# Mutating a minibinder against a Streptomyces DUF1795 domain-containing protein

Target sequence: MPSTQAIRTVLEAEIFQDPEGGPDSLIVTTDELACEPVVPARLLRMVTEARAQLDAIERLAQVYEAQDTLRAIVTEHQLHLEEWDVANLAPEYHDKFIAFAALTDDGRRIIVVPMGQDPIERVNAVAHLVNSFADEDQA

Starting binder: MSDDDYEERIRVAVYFRTEDGEKAIARGRVYVDKDTGEEILDFDGREYVVNPDTLIDIILEMIEEER

Co-folded model of the target and the binder:
Amino acid sequence: MPSTQAIRTVLEAEIFQDPEGGPDSLIVTTDELACEPVVPARLLRMVTEARAQLDAIERLAQVYEAQDTLRAIVTEHQLHLEEWDVANLAPEYHDKFIAFAALTDDGRRIIVVPMGQDPIERVNAVAHLVNSFADEDQA
Amino acid sequence: MSDDDYEERIRVAVYFRTEDGEKAIARGRVYVDKDTGEEILDFDGREYVVNPDTLIDIILEMIEEER
């Protein structure tokens, strides 16, 4: 009986955002399974490629989770989140500025973040700023 | 600085990266002068006339001066 060894298909994943504001969709694509002669170096390259794609999928999941968490924080705290071009800051602060928050006496909460900011850094910064004002409010 | 002539107080904060790579928050308050309508930042006992375009720069500059 011939021994069959399945070559695992490399999994590709994409989150597709509905341009009209509907639910996000996960699109999963796989390559067709090929039956080819065994070349050990090719098998090792396939493992390397599969690990790289799993790392990319993990990064995609972490980014989506960060964006979803940020939306929840914005909704829960009624934040007015704005994106700002860092070119408005002096050049020496472009790499230093992470986020700005303003809390008015009437309770409006305004948060400004740089355009193009890493989503994981952004959600952490927004959470830190919100918690910072909450701690002061207990006075 | 806190007296009866101010109409509004806005609490402000900047979350920023220090030169040694740490992250920190600097806080201030912004008042509106009832007579002039000027916005005045109170940071660490110092007062500065500000607007939205300059406020973050001024806070970051004050942080640099204290280091």

All structures and effects described here are computed rather than measured, and real binding may differ.

1. Assume Ala13Asn, Ile25Leu and Asp57Phe are introduced into the starting binder, our reference for comparison. Is binding predicted to drop? Yes, it is. Asn13, in the binder's first strand, trades packing on target Phe133 for hydrogen bonds to Ser132 and Glu136. Leu25, in the second strand, only grazes target His128 and Leu129, where isoleucine packs. In the helix, Phe57 adds contact with target Trp84 and Asn88 but loses aspartate's hydrogen bond to the Ala90 backbone. The new contacts apparently do not repay the losses.

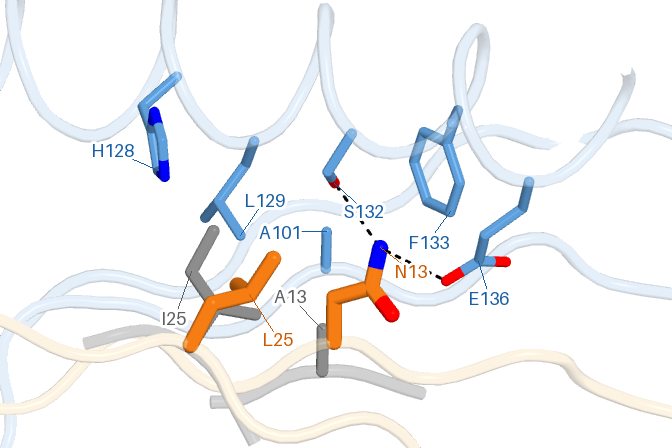
Ala13Asn and Ile25Leu near target His128, Leu129, Ser132, Phe133 and Glu136, with old side chains gray, new ones orange and target residues blue. In every panel, a dashed line is a polar contact in that particular model; a bond that most other predictions lack is treated as absent in the text.

2. Is it true that Glu8Asp, Ala13Val and Asp57Ser would leave binding unaffected? No, it is predicted to drop. Binder position 8 hardly meets the target either way. Val13 keeps its backbone bond to target Ala101 but packs on Leu129 instead of Phe133, and the short Ser57 loses both the packing on target Leu89 and the bond to Ala90. Positions 13 and 57 are the likelier causes, though their effects cannot be separated.

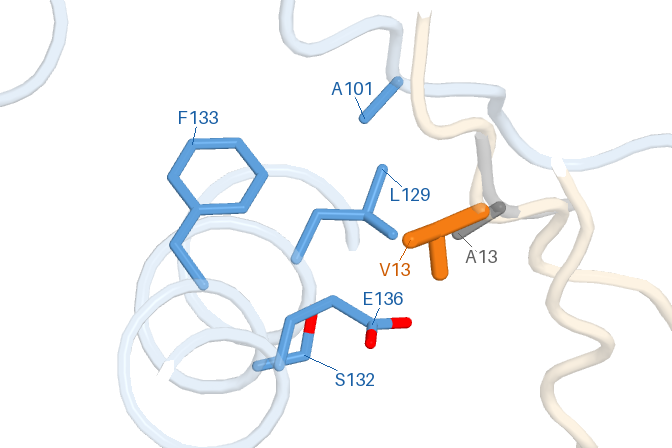
Ala13Val with target Ala101, Leu129 and Phe133.

3. Does Tyr6Leu strengthen or weaken the complex? Neither, according to the prediction. This position in the binder's first strand has no lasting contact with the target as tyrosine or leucine, so removing the ring presumably costs the interface nothing. The reference stays the same.

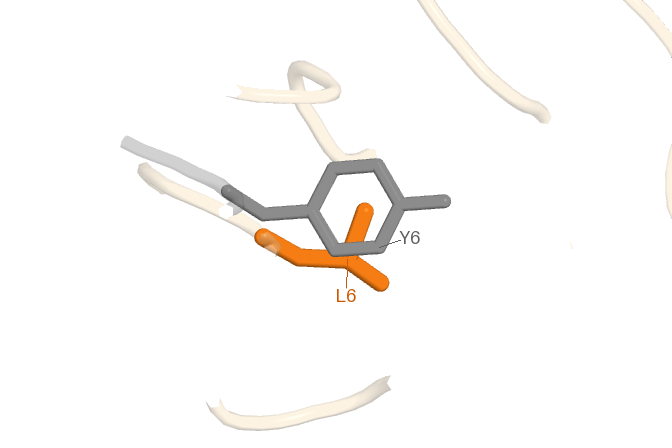
Tyr6Leu, with no target residue close enough to be drawn.

4. What is the predicted binding outcome of Glu64His? No meaningful shift. Glu64, near the end of the binder's helix, packs on target Tyr93 and forms a salt bridge with Lys96, while histidine only brushes them. A salt bridge exposed to water often contributes little, which may be why this one can be spared.

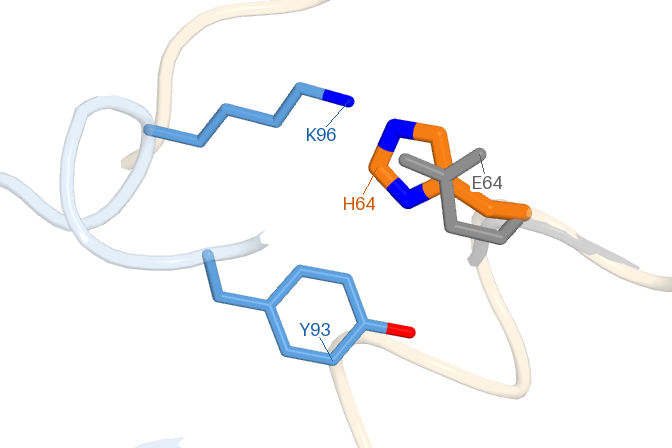
Glu64His beside target Tyr93 and Lys96.

5. Would Val14Met, Arg17Leu and Leu55Tyr hurt how the binder sticks? No, they likely have no real effect. Leu17 keeps the backbone pairing with target Lys96 but gives up arginine's salt bridge to Glu121, hydrogen bond to the Asp95 backbone and packing on Ile98. The longer Met14 reaches target Phe100 as well as Phe97, and Tyr55 stays on Phe100. Added hydrophobic contact may offset the losses, but the mutations are not kept.

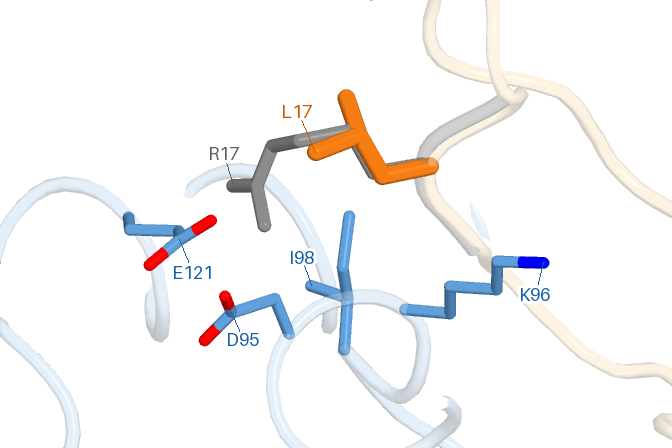
Arg17Leu with target Asp95, Lys96, Ile98 and Glu121.

6. Is the mutant with Tyr15Thr, Phe16Met and Asp57Leu expected to keep, gain or lose binding? It is likely to lose binding. The binder's Tyr15 spans target Ile98 and Ala99 on a strand and Ala125, His128 and Leu129 on a helix. Threonine keeps the backbone bonds but packs only on Ile98. Met16 gains contact with target Tyr93 and Lys96, while Leu57 loses the bond to Ala90. Removing the broad ring is a plausible main cause.

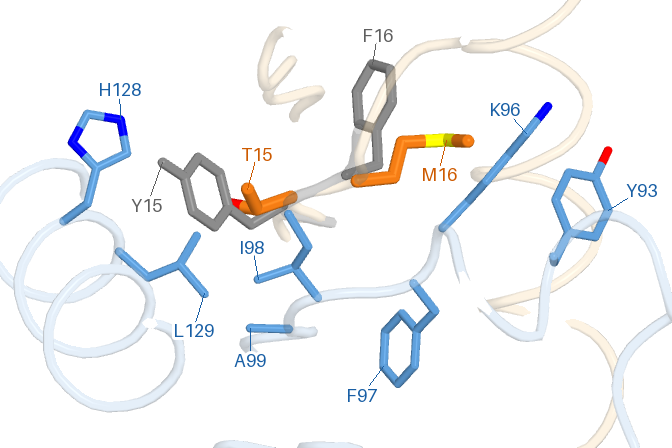
Tyr15Thr and Phe16Met among target Tyr93, Lys96, Ile98, Ala99, His128 and Leu129.

7. Assume Arg11Tyr, Phe16Met and Ile56Tyr are introduced. Is binding predicted to drop? Yes. Tyr11 packs well and hydrogen-bonds to target Ser132, but it cannot replace arginine's salt bridges to Glu136 and Asp137. Met16 makes little contact. In the binder's helix, Ile56 fits against target Trp84, Leu89, Phe97 and Phe100, whereas tyrosine holds only the first two, and the binder's Ile59 takes up the phenylalanines. Lost charge pairing and a shifted helix could both contribute.

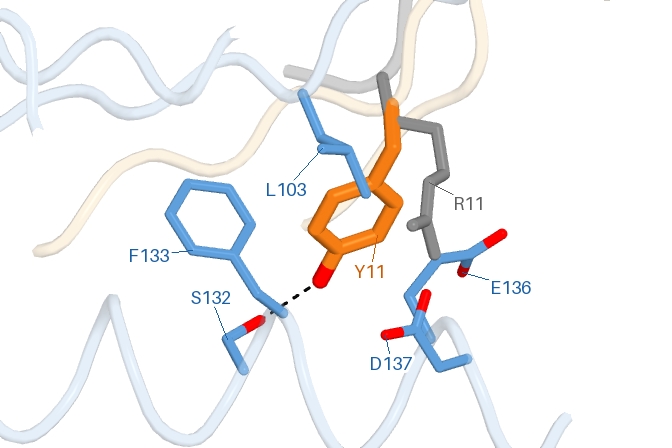
Arg11Tyr with target Leu103, Ser132, Phe133, Glu136 and Asp137.

8. Is it true that Ile10Ala would leave binding unaffected? Yes, the predicted binding is essentially unchanged. In the binder's first strand, Ile10 packs on target Ala102 and Thr104, and alanine retains only Thr104. Several other contacts come and go, but a large side chain appears unnecessary here. The reference keeps isoleucine.

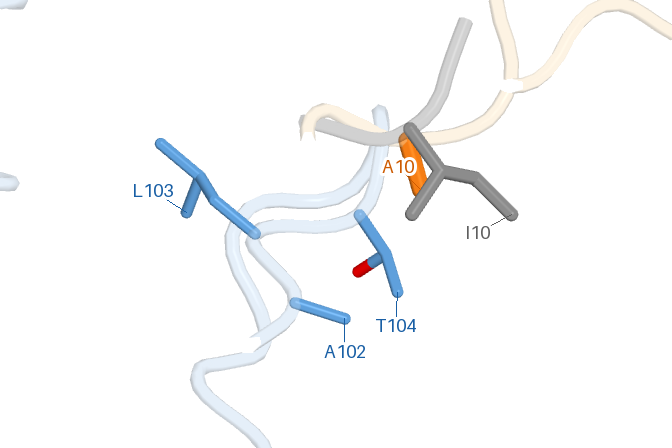
Ile10Ala against target Ala102, Leu103 and Thr104.

9. Does Glu19Met strengthen or weaken the complex? It is predicted to do neither. Glu19, in a binder loop, forms a salt bridge with target Lys96, which the uncharged methionine merely skims. As with the binder's Glu64, this one bridge seems dispensable, perhaps because the lysine has two acidic partners.

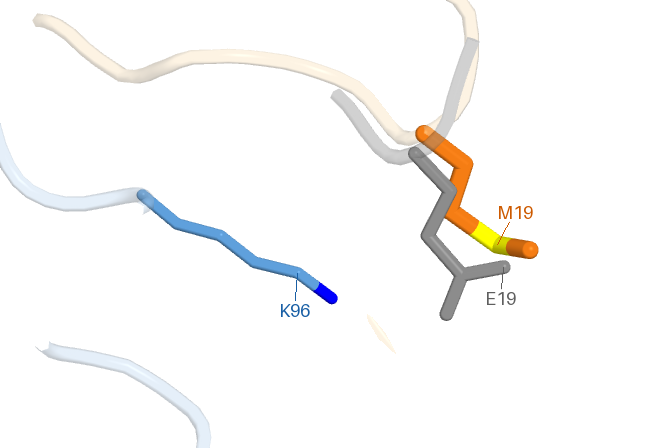
Glu19Met near target Lys96.

10. What is the predicted binding outcome of Val12Leu, Ile25His and Arg27Leu? A reduction. Leu12 packs on target Phe100 and Ala102 just as valine does. In the binder's second strand, His25 exchanges packing on target His128 and Leu129 for a hydrogen bond to His128, and Leu27 loses arginine's bond to Ser132. The binder's Arg11 also loses its bridge to target Glu136. Together, these changes suggest a poorer match to the target's helix.

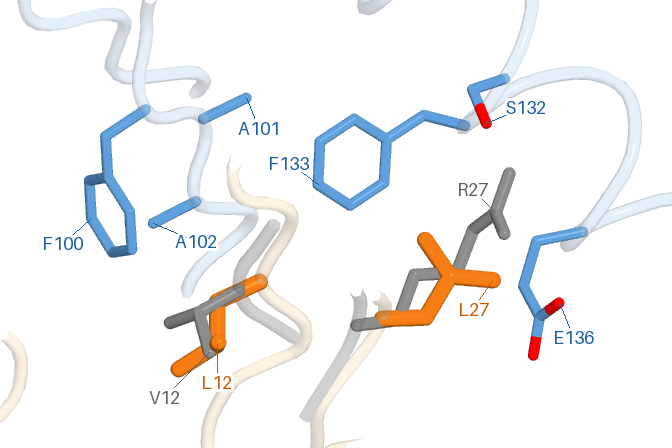
Val12Leu and Arg27Leu with target Phe100, Ala102, Ser132 and Glu136.

11. Would Glu8Arg hurt how the binder sticks? No, the model shows no real effect. Glu8 lies at the fringe of the interface, loosely near target Thr104, Asp105 and Arg108. Arginine could in principle pair with Asp105, but it only grazes that residue, which probably explains why reversing the charge matters so little.

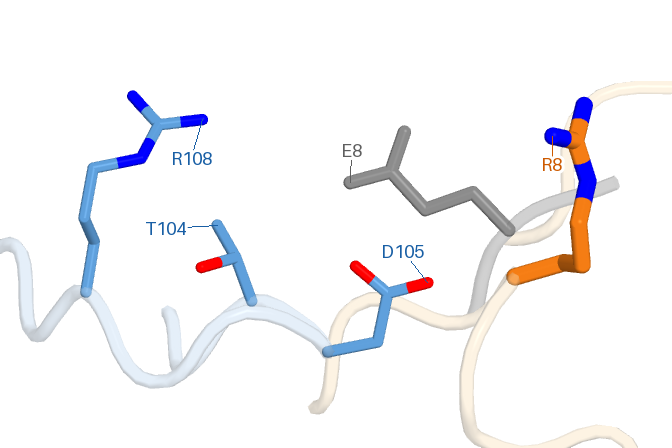
Glu8Arg near target Thr104, Asp105 and Arg108.

12. Is the Leu60Phe mutant expected to keep, gain or lose binding? It is likely to gain binding. From the binder's helix, Leu60 packs only on target Tyr93, while phenylalanine also reaches Lys96 and Phe97. The larger, flat ring appears to fill the space between two aromatic residues and the lysine's hydrocarbon stem. Since this is the only mutation, the gain can be assigned to it, and the mutant becomes the reference.

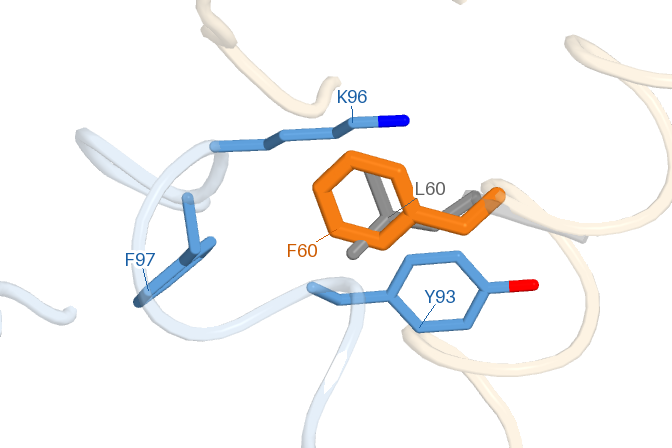
Leu60Phe with target Tyr93, Lys96 and Phe97.

13. Assume Arg11Ile, Ala13Pro and Glu64Asp are introduced. Is binding predicted to drop? Yes, sharply. The model cannot place this mutant reliably, so there are no new contacts to interpret. In the reference, the binder's Ala13 pairs with the backbone of target Ala101. Proline has no amide hydrogen and fits strands poorly, so it may break that pairing. Isoleucine also removes the charge that bridges to target Glu136 and Asp137, and Asp64 has less reach toward Tyr93 and Lys96.

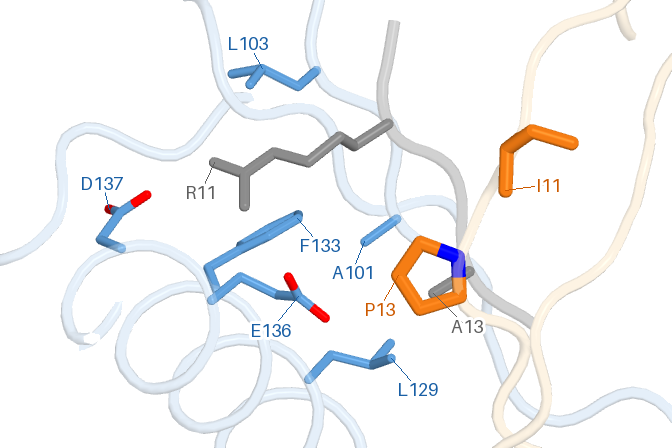
Ala13Pro and Arg11Ile with target Ala101, Leu103, Glu136 and Asp137.

14. Is it true that Arg11Leu, Ala13Leu and Phe60Tyr would leave binding unaffected? No, it is expected to fall. Leu11 loses the salt bridges to target Glu136 and Asp137, although the binder's Arg27 picks up Glu136. Leu13 adds packing on target Ala101, Leu129 and Phe133. Tyr60 hydrogen-bonds to the backbone of target Ala90 and stays on Tyr93, but leaves Lys96 and Phe97. It thus surrenders the contacts that phenylalanine adds, which may account for part of the decline.

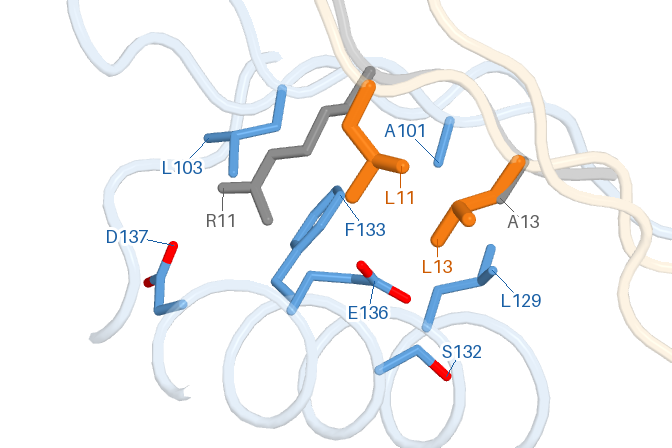
Arg11Leu and Ala13Leu among target Ala101, Leu103, Leu129, Phe133, Glu136 and Asp137.

15. Does Asp57Gln strengthen or weaken the complex? Neither, in the prediction. Glutamine on the binder's helix loses packing on target Leu89 but preserves the hydrogen bond to the Ala90 backbone and the contact with Tyr93. The negative charge seems unnecessary when another polar group maintains the bond. The reference retains aspartate.

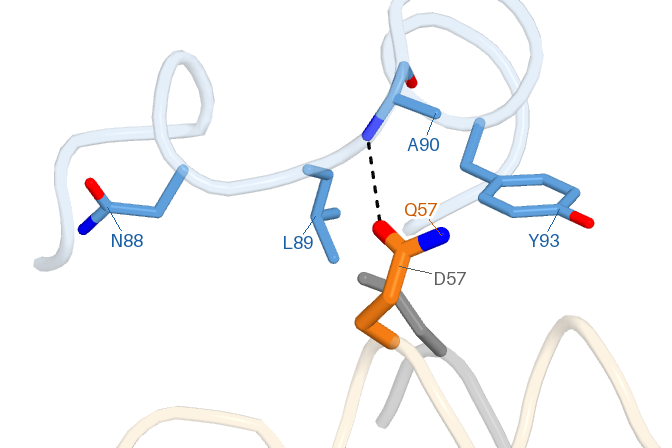
Asp57Gln with target Asn88, Leu89, Ala90 and Tyr93.

16. What is the predicted binding outcome of Arg29Pro, Phe60Val and Glu64Phe? A large reduction. Pro29 removes a salt bridge to target Glu136 and may distort the binder's second strand. The small Val60 reaches only target Tyr93, abandoning Lys96 and Phe97. Phe64 packs on target Tyr93 and Lys96 without a salt bridge, and the binder's Asp57 loses its bond to Ala90. A ring at 64 evidently does not rescue this combination.

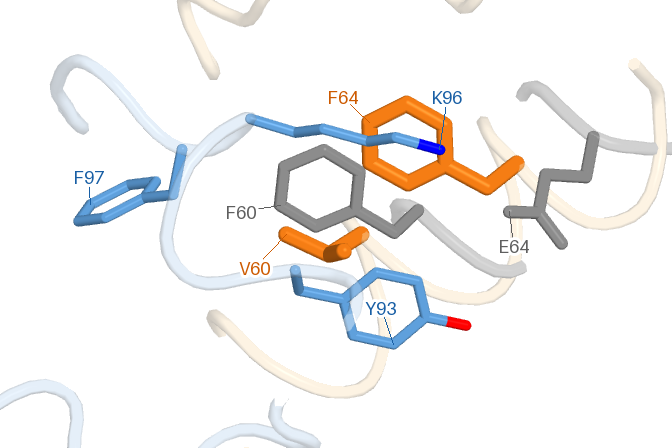
Phe60Val and Glu64Phe beside target Tyr93, Lys96 and Phe97.

17. Would Glu19Gln, Arg27Tyr and Asp57Phe hurt how the binder sticks? Yes, they are predicted to hurt badly. Gln19 loses the bridge to target Lys96, a loss tolerated with methionine. Tyr27 keeps the hydrogen bond to target Ser132 but brings no positive charge near Glu136. Phe57 packs on target Leu89 while losing Tyr93 and the bond to Ala90. Positions 27 and 57 are the likelier causes, though the contacts do not explain so large a drop.

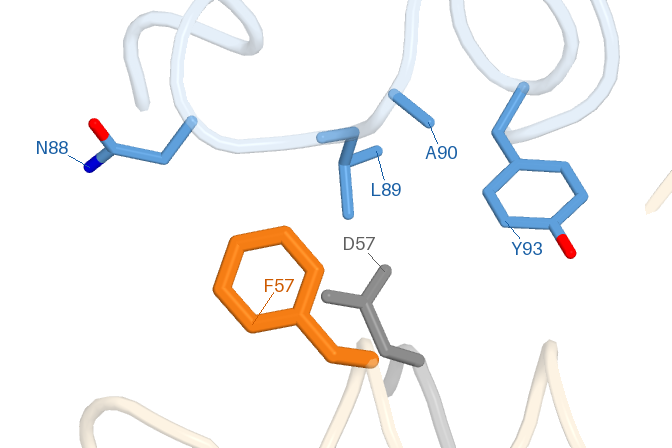
Asp57Phe with target Asn88, Leu89, Ala90 and Tyr93.

18. Is the Glu8Gln mutant expected to keep, gain or lose binding? It is likely to keep it. In the current reference, the binder's Glu8 has no stable contact with the target, and glutamine only brushes target Asp105. This agrees with the arginine result: charge here seems to matter little. The reference is unchanged.

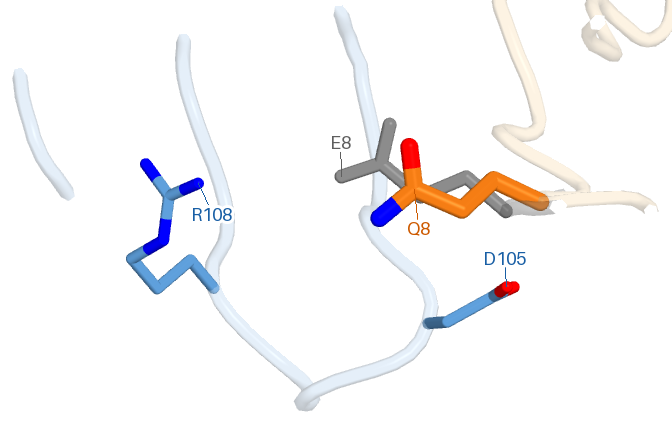
Glu8Gln near target Asp105 and Arg108.

19. Assume Ile10Ala, Phe16Tyr and Asp57Gln are introduced. Is binding predicted to drop? No, it is predicted to rise, and this mutant becomes the reference. Ala10 keeps target Thr104 but leaves Ala102. Tyr16, like phenylalanine, hardly touches target Lys96 and Ile98, and Gln57 holds Ala90 and Tyr93 while releasing Leu89. The binder's Arg27 gains a bridge to target Glu136, while its Arg11 loses the bridge to Asp137 and the packing on Leu103 and Phe133. These contacts offer no clear explanation. Ile10Ala and Asp57Gln are each neutral alone, and Phe16Tyr is never tested alone, so none can take the credit.

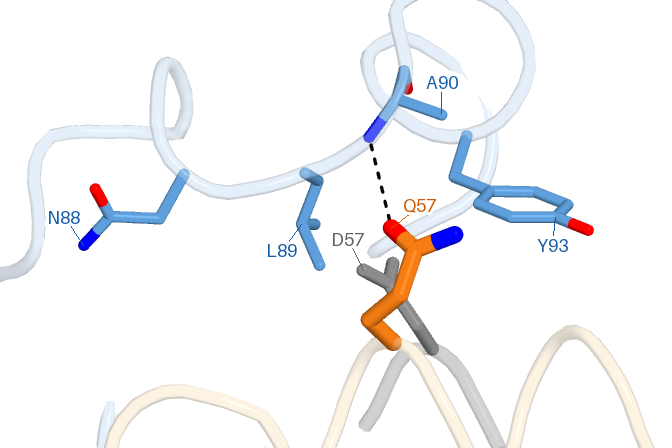
Asp57Gln with target Asn88, Leu89, Ala90 and Tyr93.

The best design overall carries Ile10Ala, Phe16Tyr, Asp57Gln and Leu60Phe. It has a confidently modelled interface and is predicted to bind far better than the starting binder.

Final binder: MSDDDYEERARVAVYYRTEDGEKAIARGRVYVDKDTGEEILDFDGREYVVNPDTLIQIIFEMIEEER

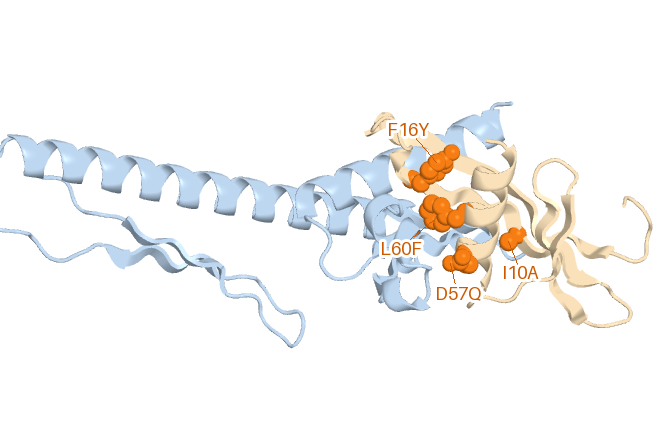
The whole final complex, with the target pale blue, the binder pale orange and the side chains that differ from the start shown as orange spheres.

What does this target want from a binder? The predictions favor an unbroken strand, in which binder positions 9, 11, 13, 15 and 17 pair with the target's backbone between Lys96 and Asp105. Along it, they favor small alanine at 13 and a broad aromatic at 15 that reaches target His128 and Leu129, supported by Ile25 on the second strand. Arginines at 11 and 27 suit the area around target Ser132 and Glu136.

On the binder's helix, the predictions favor Ile56 against target Trp84, Leu89, Phe97 and Phe100, and aspartate or glutamine at 57 to bond with the Ala90 backbone. The clearest preference is phenylalanine at 60, packed against target Tyr93, Lys96 and Phe97. Binder positions 6, 8, 10, 19 and 64 tolerate the single mutations tried.

The changes to avoid are proline in either strand, larger residues at 13, a small residue at 15 or 60, loss of the charge at 11 or 27, and side chains at 57 that give up the hydrogen bond. Most of these cautions come from mutants with several mutations, so they are less certain than the predicted benefit of Phe60.